# Tuning an antibody Fv against a Pedobacter rhodanese-related sulfurtransferase

Target: MEILKWLTDWYKSNCDGDWEHSYGIKINTLDNPGWFVGIDLVDTKKDGKIINIKVDNTDDDWYSIKSEGSVFEGYGDSSKLPLLISKFKEFVESSNVQVLK

Starting Fv, numbered sequentially along each chain: VH: DVQLQESGPSLVKPSQTLSLTCSVTGDVDSVNLVSWIRKFPGNRLEYMGFVVLSGGKYYNPSLKSRISITRDTSKNQYYLDLNSVTTEDTATYYCANDNFDYWGQGTLVTVSA VL: DIVLTQSPATLSVTPGNSVSLSCRASQSVGMHLHWYQQKSHESPRLLIKYANQLQSGIPSRFSGSGSGTDFTLSINSVETEDFGMYFCQQSDEEPLTFGGGTKLEIK

In silico complex, binder last:
């Protein structure tokens, strides 16, 4: 619940009457199963910021995070939705650190 | 820079399984996801699905249970299997990276008896 | 599925003139619309991402505009290497879909 409130507050802080009509947050399921989290970064404080993390332990324990500047994309197994949102929080709260793996 | 290259048979008989490989070289660590796209005669493009290197998969509902997309992370290879093909599956098949800024050169697969 | 309708199907232009290519979506895709060029016997080449962001290495005579349902690719002062097919593609909703293409040919 705490991480969802954080995400809600982040979304709200980026709503300026324009951004929310062209951009936003998407959360979808995957076919294996799993989760996708897509969060637009354009005109946010993280516009243009890079991250690339890949974790593949088992078929039931995996996730990845990528941004090349315009969108934060998280993928994870069926248990990873809270982790993907937490990784977005870490990404937003990091000060100008580029993580490439 | 990233290089992608499709390989596999150029001729497949109806009812067989079409199997293709996408080999990724160069800056392989920058690739998190590989998509398969095909171009039919007449210039219609169809997105087929993706596999995320870490394990996630998505398949276009139009291909339903006929498609399987897998990967071998140790070889930087990504695989497309399309079951029970017909002549309507004749197309040029491409693989592409996360943002579609790198594409393979494409491989034409003809389905005929 | 989101249908992308490109017009015109064929556009004839004399090199040096400017053109605009249209892409219309069956529902809003926000800014999640991308443009590709494909020349004969080549793979698609990303030109514009997120409606208006010019891809690295693409000449500045290419530009994109629009949001929601109506999008335009503009080519200022067409050069001979610009002839070929142009496709739009949306990434707002799965499955990802492409437009039917516009063929740009010499007049």

All structures and binding changes here come from computation, not experiment.

## 1. CDR-L1

Would you expect light-chain Gly30 to Leu to help the antibody engage the target? Yes, it should help. Glycine only grazes target His21 and Ser22, whereas leucine packs against Ser22 and Tyr23, probably covering open surface at the end of a helix. This mutant becomes the baseline.

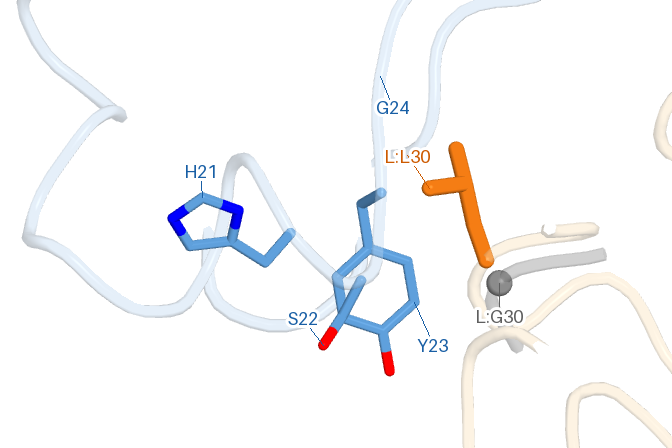
Light-chain Gly30 to Leu, with the old side chain gray, the new one orange, and target His21 to Gly24 blue. Here and below, any dashes link polar atoms that lie close in one sampled model; some don't hold up in repeat predictions, and the text doesn't count them.

## 2. CDR-H1 and CDR-L1

Which binds more strongly, the baseline or a mutant with heavy-chain Asp29 to Gln and light-chain Met31 to Val? The baseline is predicted to. Both positions keep their backbone hydrogen bonds, to target Lys54 and Ser22 respectively, and valine still rests on Ser22 and Tyr23. These contacts leave the decline unexplained.

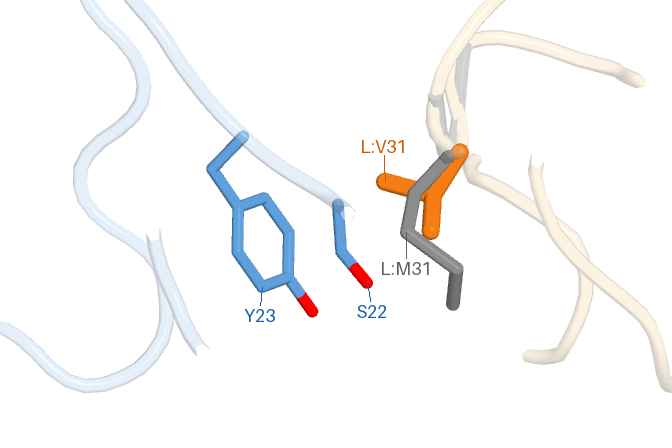
Light-chain Met31 to Val beside target Ser22 and Tyr23.

## 3. CDR-H1 and CDR-L1

Does heavy-chain Leu33 to Trp with light-chain Met31 to Asn hurt or help? It hurts predicted binding badly. The leucine lies against target Tyr75 and the methionine against Ser22 and Tyr23. Added bulk or lost nonpolar surface could be responsible, but the mutant cannot be placed reliably on the target.

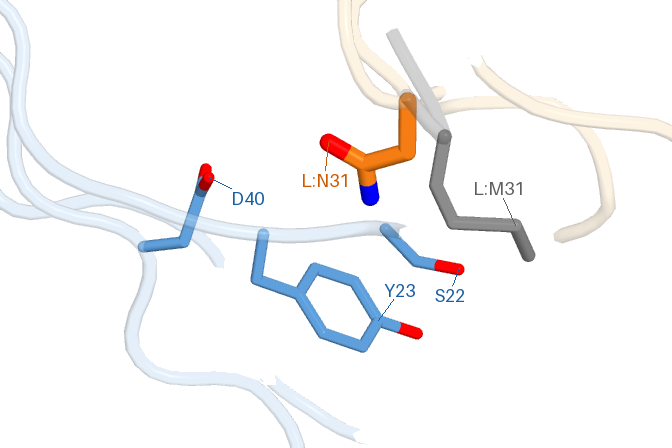
Light-chain Met31 to Asn near target Ser22, Tyr23 and Asp40.

## 4. CDR-H2

What follows from heavy-chain Gly56 to Glu with Lys57 to Tyr? Modelled binding becomes much weaker. The glycine skims target Leu30, Asn32 and Trp62, while the lysine's backbone bonds to target Asp31 and Asn32. Glutamate may not fit here, though no trustworthy bound structure emerges to confirm that.

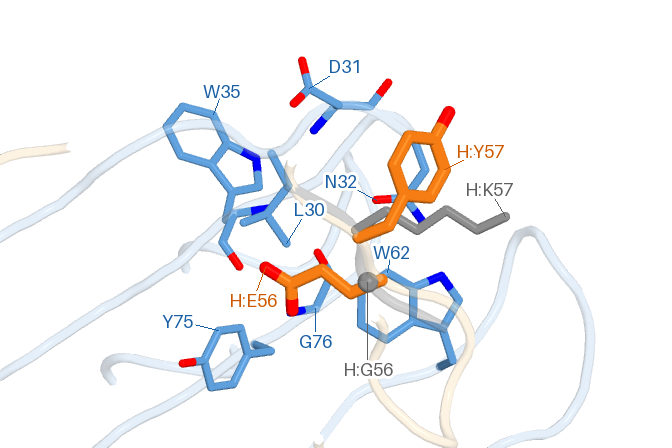
Heavy-chain Gly56 to Glu and Lys57 to Tyr, laid onto the baseline's pose near target Leu30, Asp31, Asn32 and Trp62.

## 5. CDR-H1 and CDR-H2

Is heavy-chain Asn32 to Thr with Tyr59 to Leu a gain or a loss? Computationally, a loss. Threonine still touches target Lys54 and Lys66 but lacks asparagine's hydrogen bonds to Asn52 and Lys54, a plausible cost. Leucine preserves the backbone bond to target Asp31.

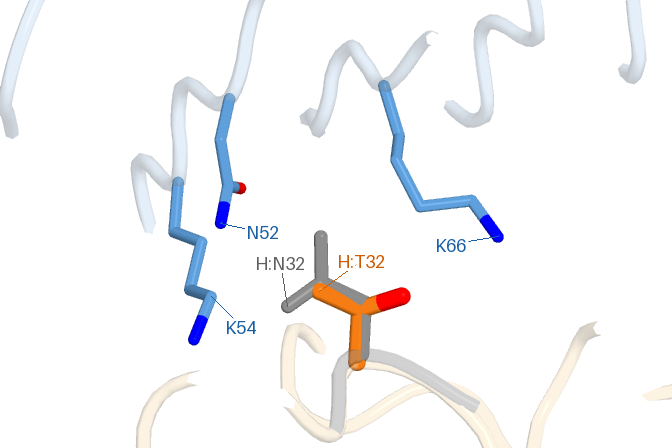
Heavy-chain Asn32 to Thr among target Asn52, Lys54 and Lys66.

## 6. CDR-H1

Would heavy-chain Ser30 to Thr make the antibody bind any differently? No, the prediction is essentially unchanged. Both residues reach target Lys66 through the backbone, so the extra methyl group apparently matters little. The baseline keeps serine.

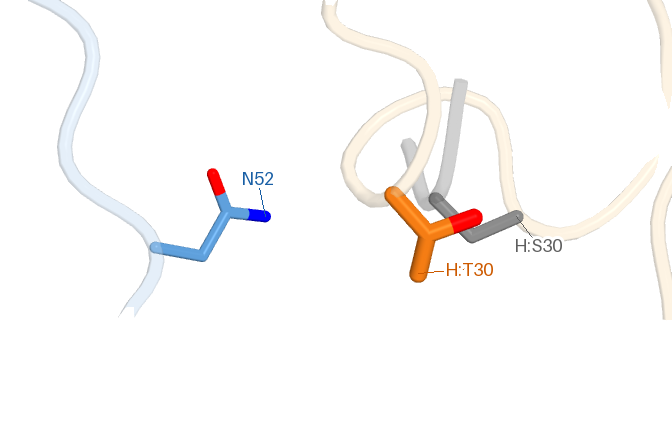
Heavy-chain Ser30 to Thr near target Asn52.

## 7. CDR-H2 and CDR-L1

Should heavy-chain Leu53 to Ile with light-chain Leu30 to Ala improve engagement? No, it is expected to hinder it. Isoleucine sits more closely against target Lys54, but alanine keeps only Ser22 and lets go of Tyr23. As with glycine, light-chain position 30 may need more reach.

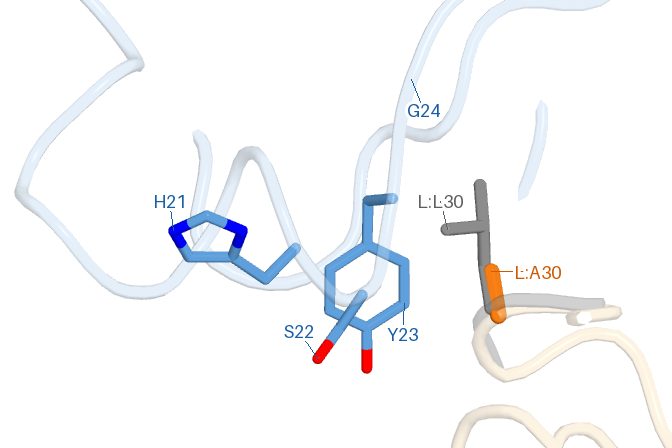
Light-chain Leu30 to Ala beside target Ser22 and Tyr23.

## 8. CDR-H1 and CDR-H2

How does heavy-chain Asn32 to Phe with Ser54 to Pro rank against the baseline? The mutant is predicted to be far stronger. Phenylalanine trades hydrogen bonds for broad packing across target strand residues Lys54, Ser64, Ile65, Lys66 and Tyr75. Proline gives up serine's bond to the target Tyr63 backbone but nestles against Asp56, Trp62 and Tyr63. Its ring may also stiffen the loop, where heavy-chain Leu53 gains a backbone bond to target Ser64. Their shares cannot be separated, and both enter the baseline.

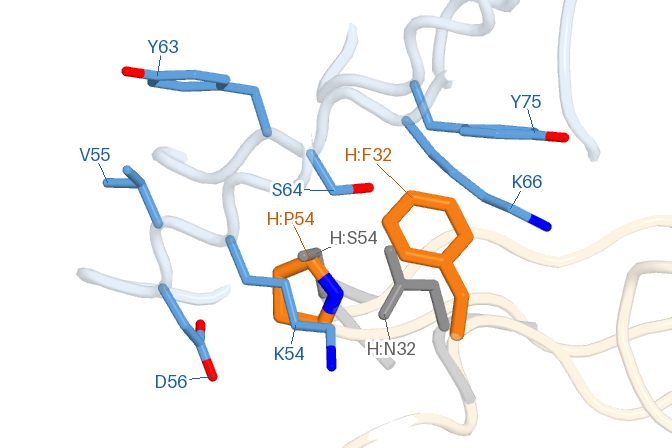
Heavy-chain Asn32 to Phe and Ser54 to Pro, with target Lys54, Asp56, Tyr63, Ser64, Lys66 and Tyr75.

## 9. CDR-H2 and CDR-L3

Does heavy-chain Tyr58 to Asp with light-chain Asp92 to Pro hurt or help? In the model, it hurts. The new aspartate touches target Leu30 but brings negative charge near Asp31, which tyrosine merely brushes. Proline forfeits a salt bridge and backbone bond to target Lys26, although light-chain Glu93 takes over the bridge. Either replacement could be costly.

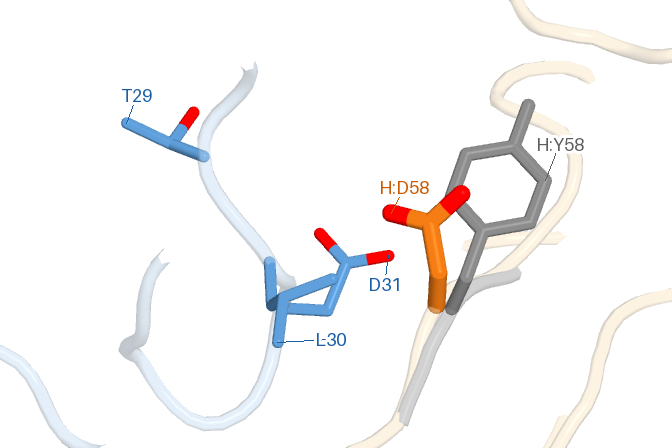
Heavy-chain Tyr58 to Asp near target Thr29, Leu30 and Asp31.

## 10. CDR-H1 and CDR-H2

What does heavy-chain Phe32 to Trp with Pro54 to Ile do? Predicted binding weakens. Tryptophan loses target Lys54, while isoleucine picks it up but leaves Tyr63. Heavy-chain Leu53's bond to target Ser64 and light-chain Asp92's bridge to Lys26 also vanish, suggesting that the larger pair disturbs the fit.

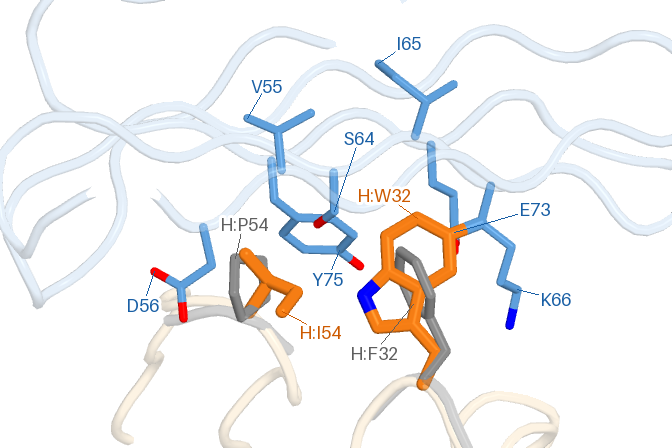
Heavy-chain Phe32 to Trp and Pro54 to Ile, with target Asp56, Ser64, Lys66 and Tyr75.

## 11. CDR-H2

Would you call heavy-chain Gly55 to Asn with Gly56 to Met a gain or a loss? It is a large predicted loss. Asparagine adds a hydrogen bond to target Asp59, and methionine meets Trp62, Ser64 and Tyr75. Yet heavy-chain Val52, Leu53 and Pro54 lose contacts with target Tyr75, Ser64 and Asp56 respectively. The loop may depend on glycine's small size and backbone freedom.

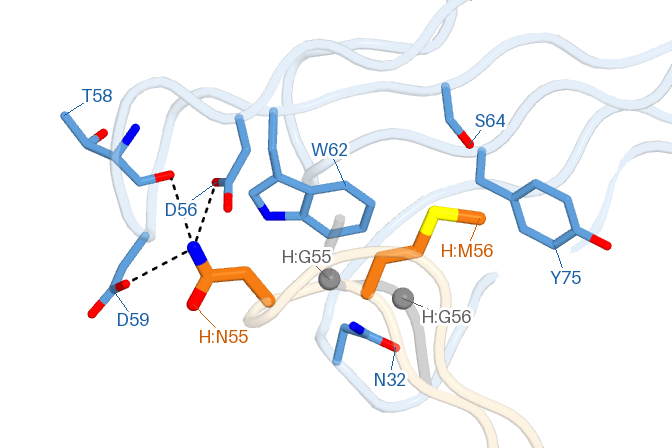
Heavy-chain Gly55 to Asn and Gly56 to Met, with target Asn32, Asp59, Trp62, Ser64 and Tyr75.

## 12. CDR-H3

Would heavy-chain Asn99 to Arg change binding? Hardly at all, by the prediction. Arginine drops hydrogen bonds to target Lys66 and Glu68 and puts positive charge near Lys66. The contacts do not explain this tolerance, and the baseline retains asparagine.

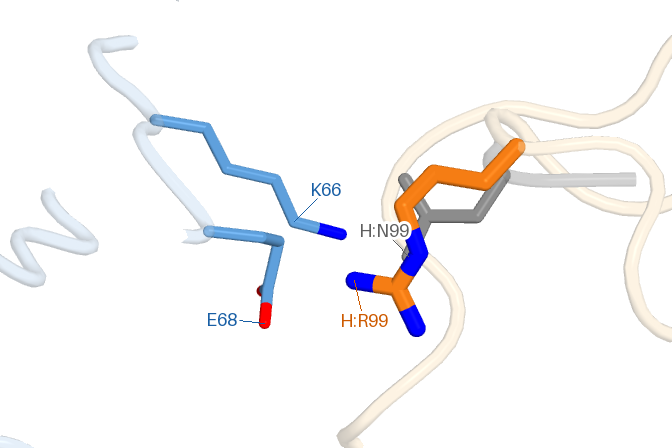
Heavy-chain Asn99 to Arg near target Lys66 and Glu68.

## 13. CDR-H2 and CDR-H3

Would you expect heavy-chain Phe50 to Gln with Asp98 to Ala to help? No, it should hinder engagement. Glutamine scarcely reaches target Tyr75, where phenylalanine packs. Alanine removes a salt bridge to target Lys66, along with a like-charge approach to Glu68. Either lost attraction might contribute.

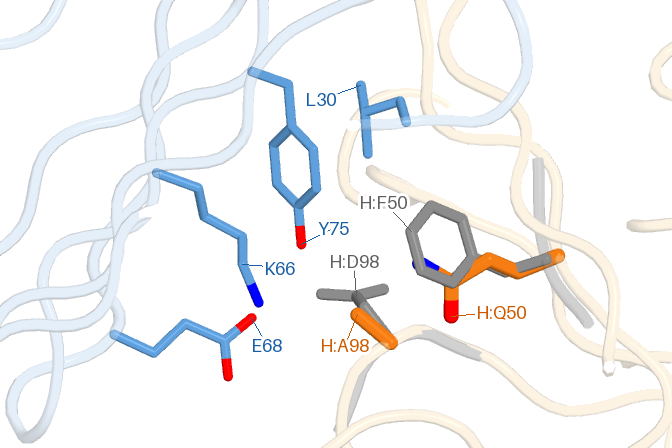
Heavy-chain Phe50 to Gln and Asp98 to Ala, with target Leu30, Lys66, Glu68 and Tyr75.

## 14. CDR-H2

Which is stronger, the baseline or heavy-chain Pro54 to Phe with Lys57 to Gln? The baseline, by a wide computed margin. Glutamine preserves lysine's contacts, so suspicion falls on phenylalanine, which leaves target Trp62 and Tyr63 for Lys54 and Val55. Heavy-chain Leu53 again loses its bond to target Ser64.

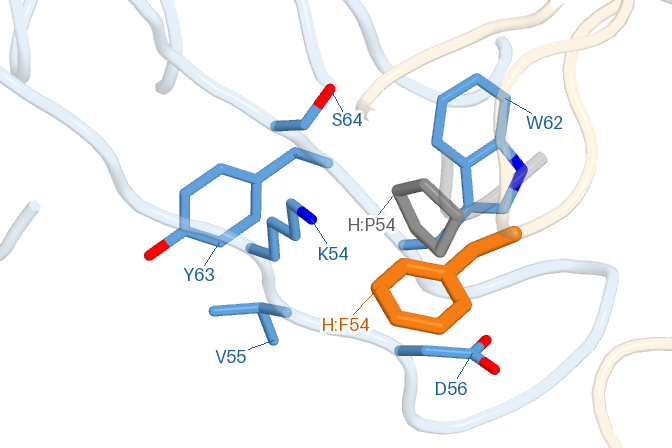
Heavy-chain Pro54 to Phe among target Lys54, Val55, Asp56, Trp62 and Tyr63.

## 15. CDR-H1 and CDR-H2

Does heavy-chain Phe32 to Asp with Tyr58 to Leu hurt or help? It is predicted to help. Aspartate exchanges most of the ring's packing for salt bridges to target Lys54 and Lys66 and a hydrogen bond to Asn52, a natural match for two positive neighbors. Leucine packs on target Leu30 without bringing charge near Asp31, and heavy-chain Lys57 and Lys64 now rest against that aspartate. Both replacements join the baseline.

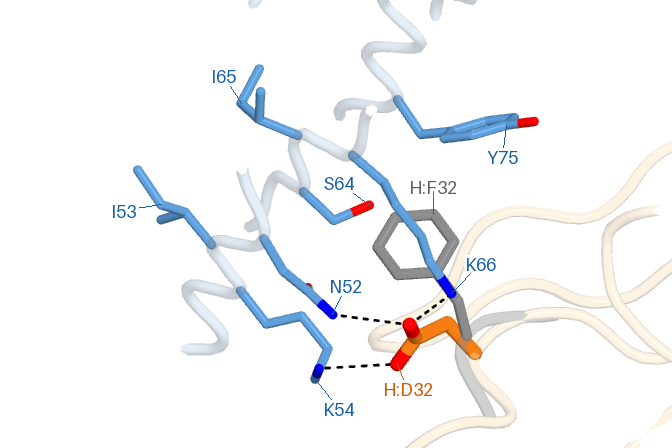
Heavy-chain Phe32 to Asp, with target Asn52, Lys54 and Lys66.

## 16. CDR-H2 and CDR-H3

What consequence does heavy-chain Leu58 to Tyr with Asp98 to Arg have? Modelled binding stays about the same. Tyrosine gives up the packing on target Leu30. Arginine swaps the Lys66 salt bridge for one with target Glu73, despite lying near Lys66's positive charge. Unless the effects cancel, neither Leu58 nor Asp98 seems essential. The baseline stands.

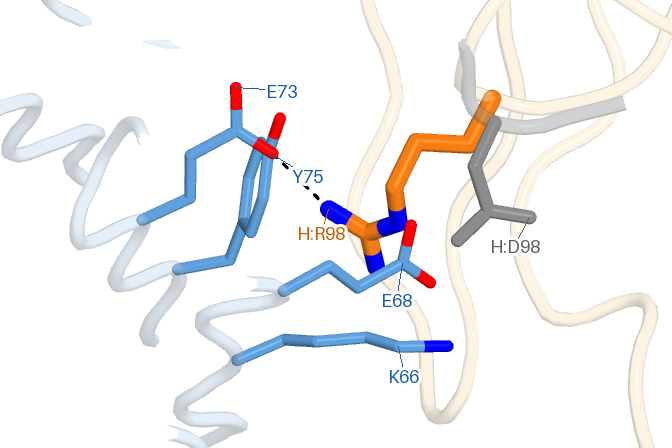
Heavy-chain Asp98 to Arg among target Lys66, Glu68, Glu73 and Tyr75.

## What the predictions favor

The best design is mutant 15, predicted to bind far better than the start. It carries light-chain Gly30 to Leu and heavy-chain Asn32 to Asp, Ser54 to Pro and Tyr58 to Leu.

Final sequence: VH: DVQLQESGPSLVKPSQTLSLTCSVTGDVDSVDLVSWIRKFPGNRLEYMGFVVLPGGKLYNPSLKSRISITRDTSKNQYYLDLNSVTTEDTATYYCANDNFDYWGQGTLVTVSA VL: DIVLTQSPATLSVTPGNSVSLSCRASQSVLMHLHWYQQKSHESPRLLIKYANQLQSGIPSRFSGSGSGTDFTLSINSVETEDFGMYFCQQSDEEPLTFGGGTKLEIK

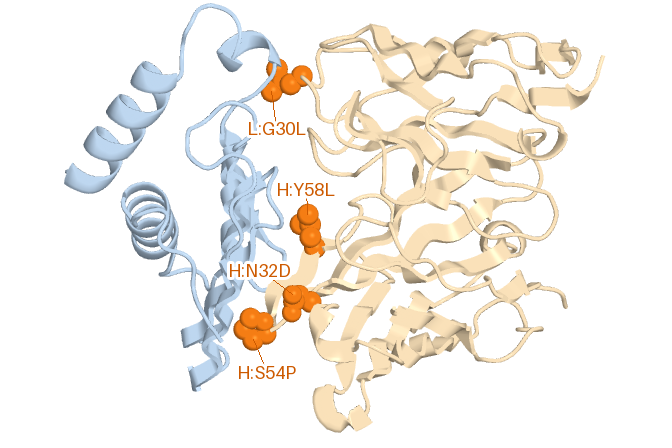
The final complex, with the target pale blue, the antibody pale orange and side chains that differ from the start as orange spheres.

On the light chain, the predictions favor leucine at 30 covering target Ser22 and Tyr23, the only gain traced to a single replacement. They also favor keeping Met31 beside it and Asp92 opposite target Lys26.

On the heavy chain, they favor aspartate at 32 between target Lys54 and Lys66, with phenylalanine a packing alternative. CDR-H2 does best with Phe50 against target Tyr75, compact Pro54 against Trp62 and Tyr63, glycines at 55 and 56, and an uncharged residue at 58. Its backbone bonds to target Asp31, Asn32 and Ser64 appear worth preserving, while heavy-chain positions 30 and 99 tolerate the replacements tried.

Judging from paired replacements, the predictions discourage bulk at heavy-chain 33 and 54 to 56, negative charge beside target Asp31, and new contacts that displace the loop's existing ones.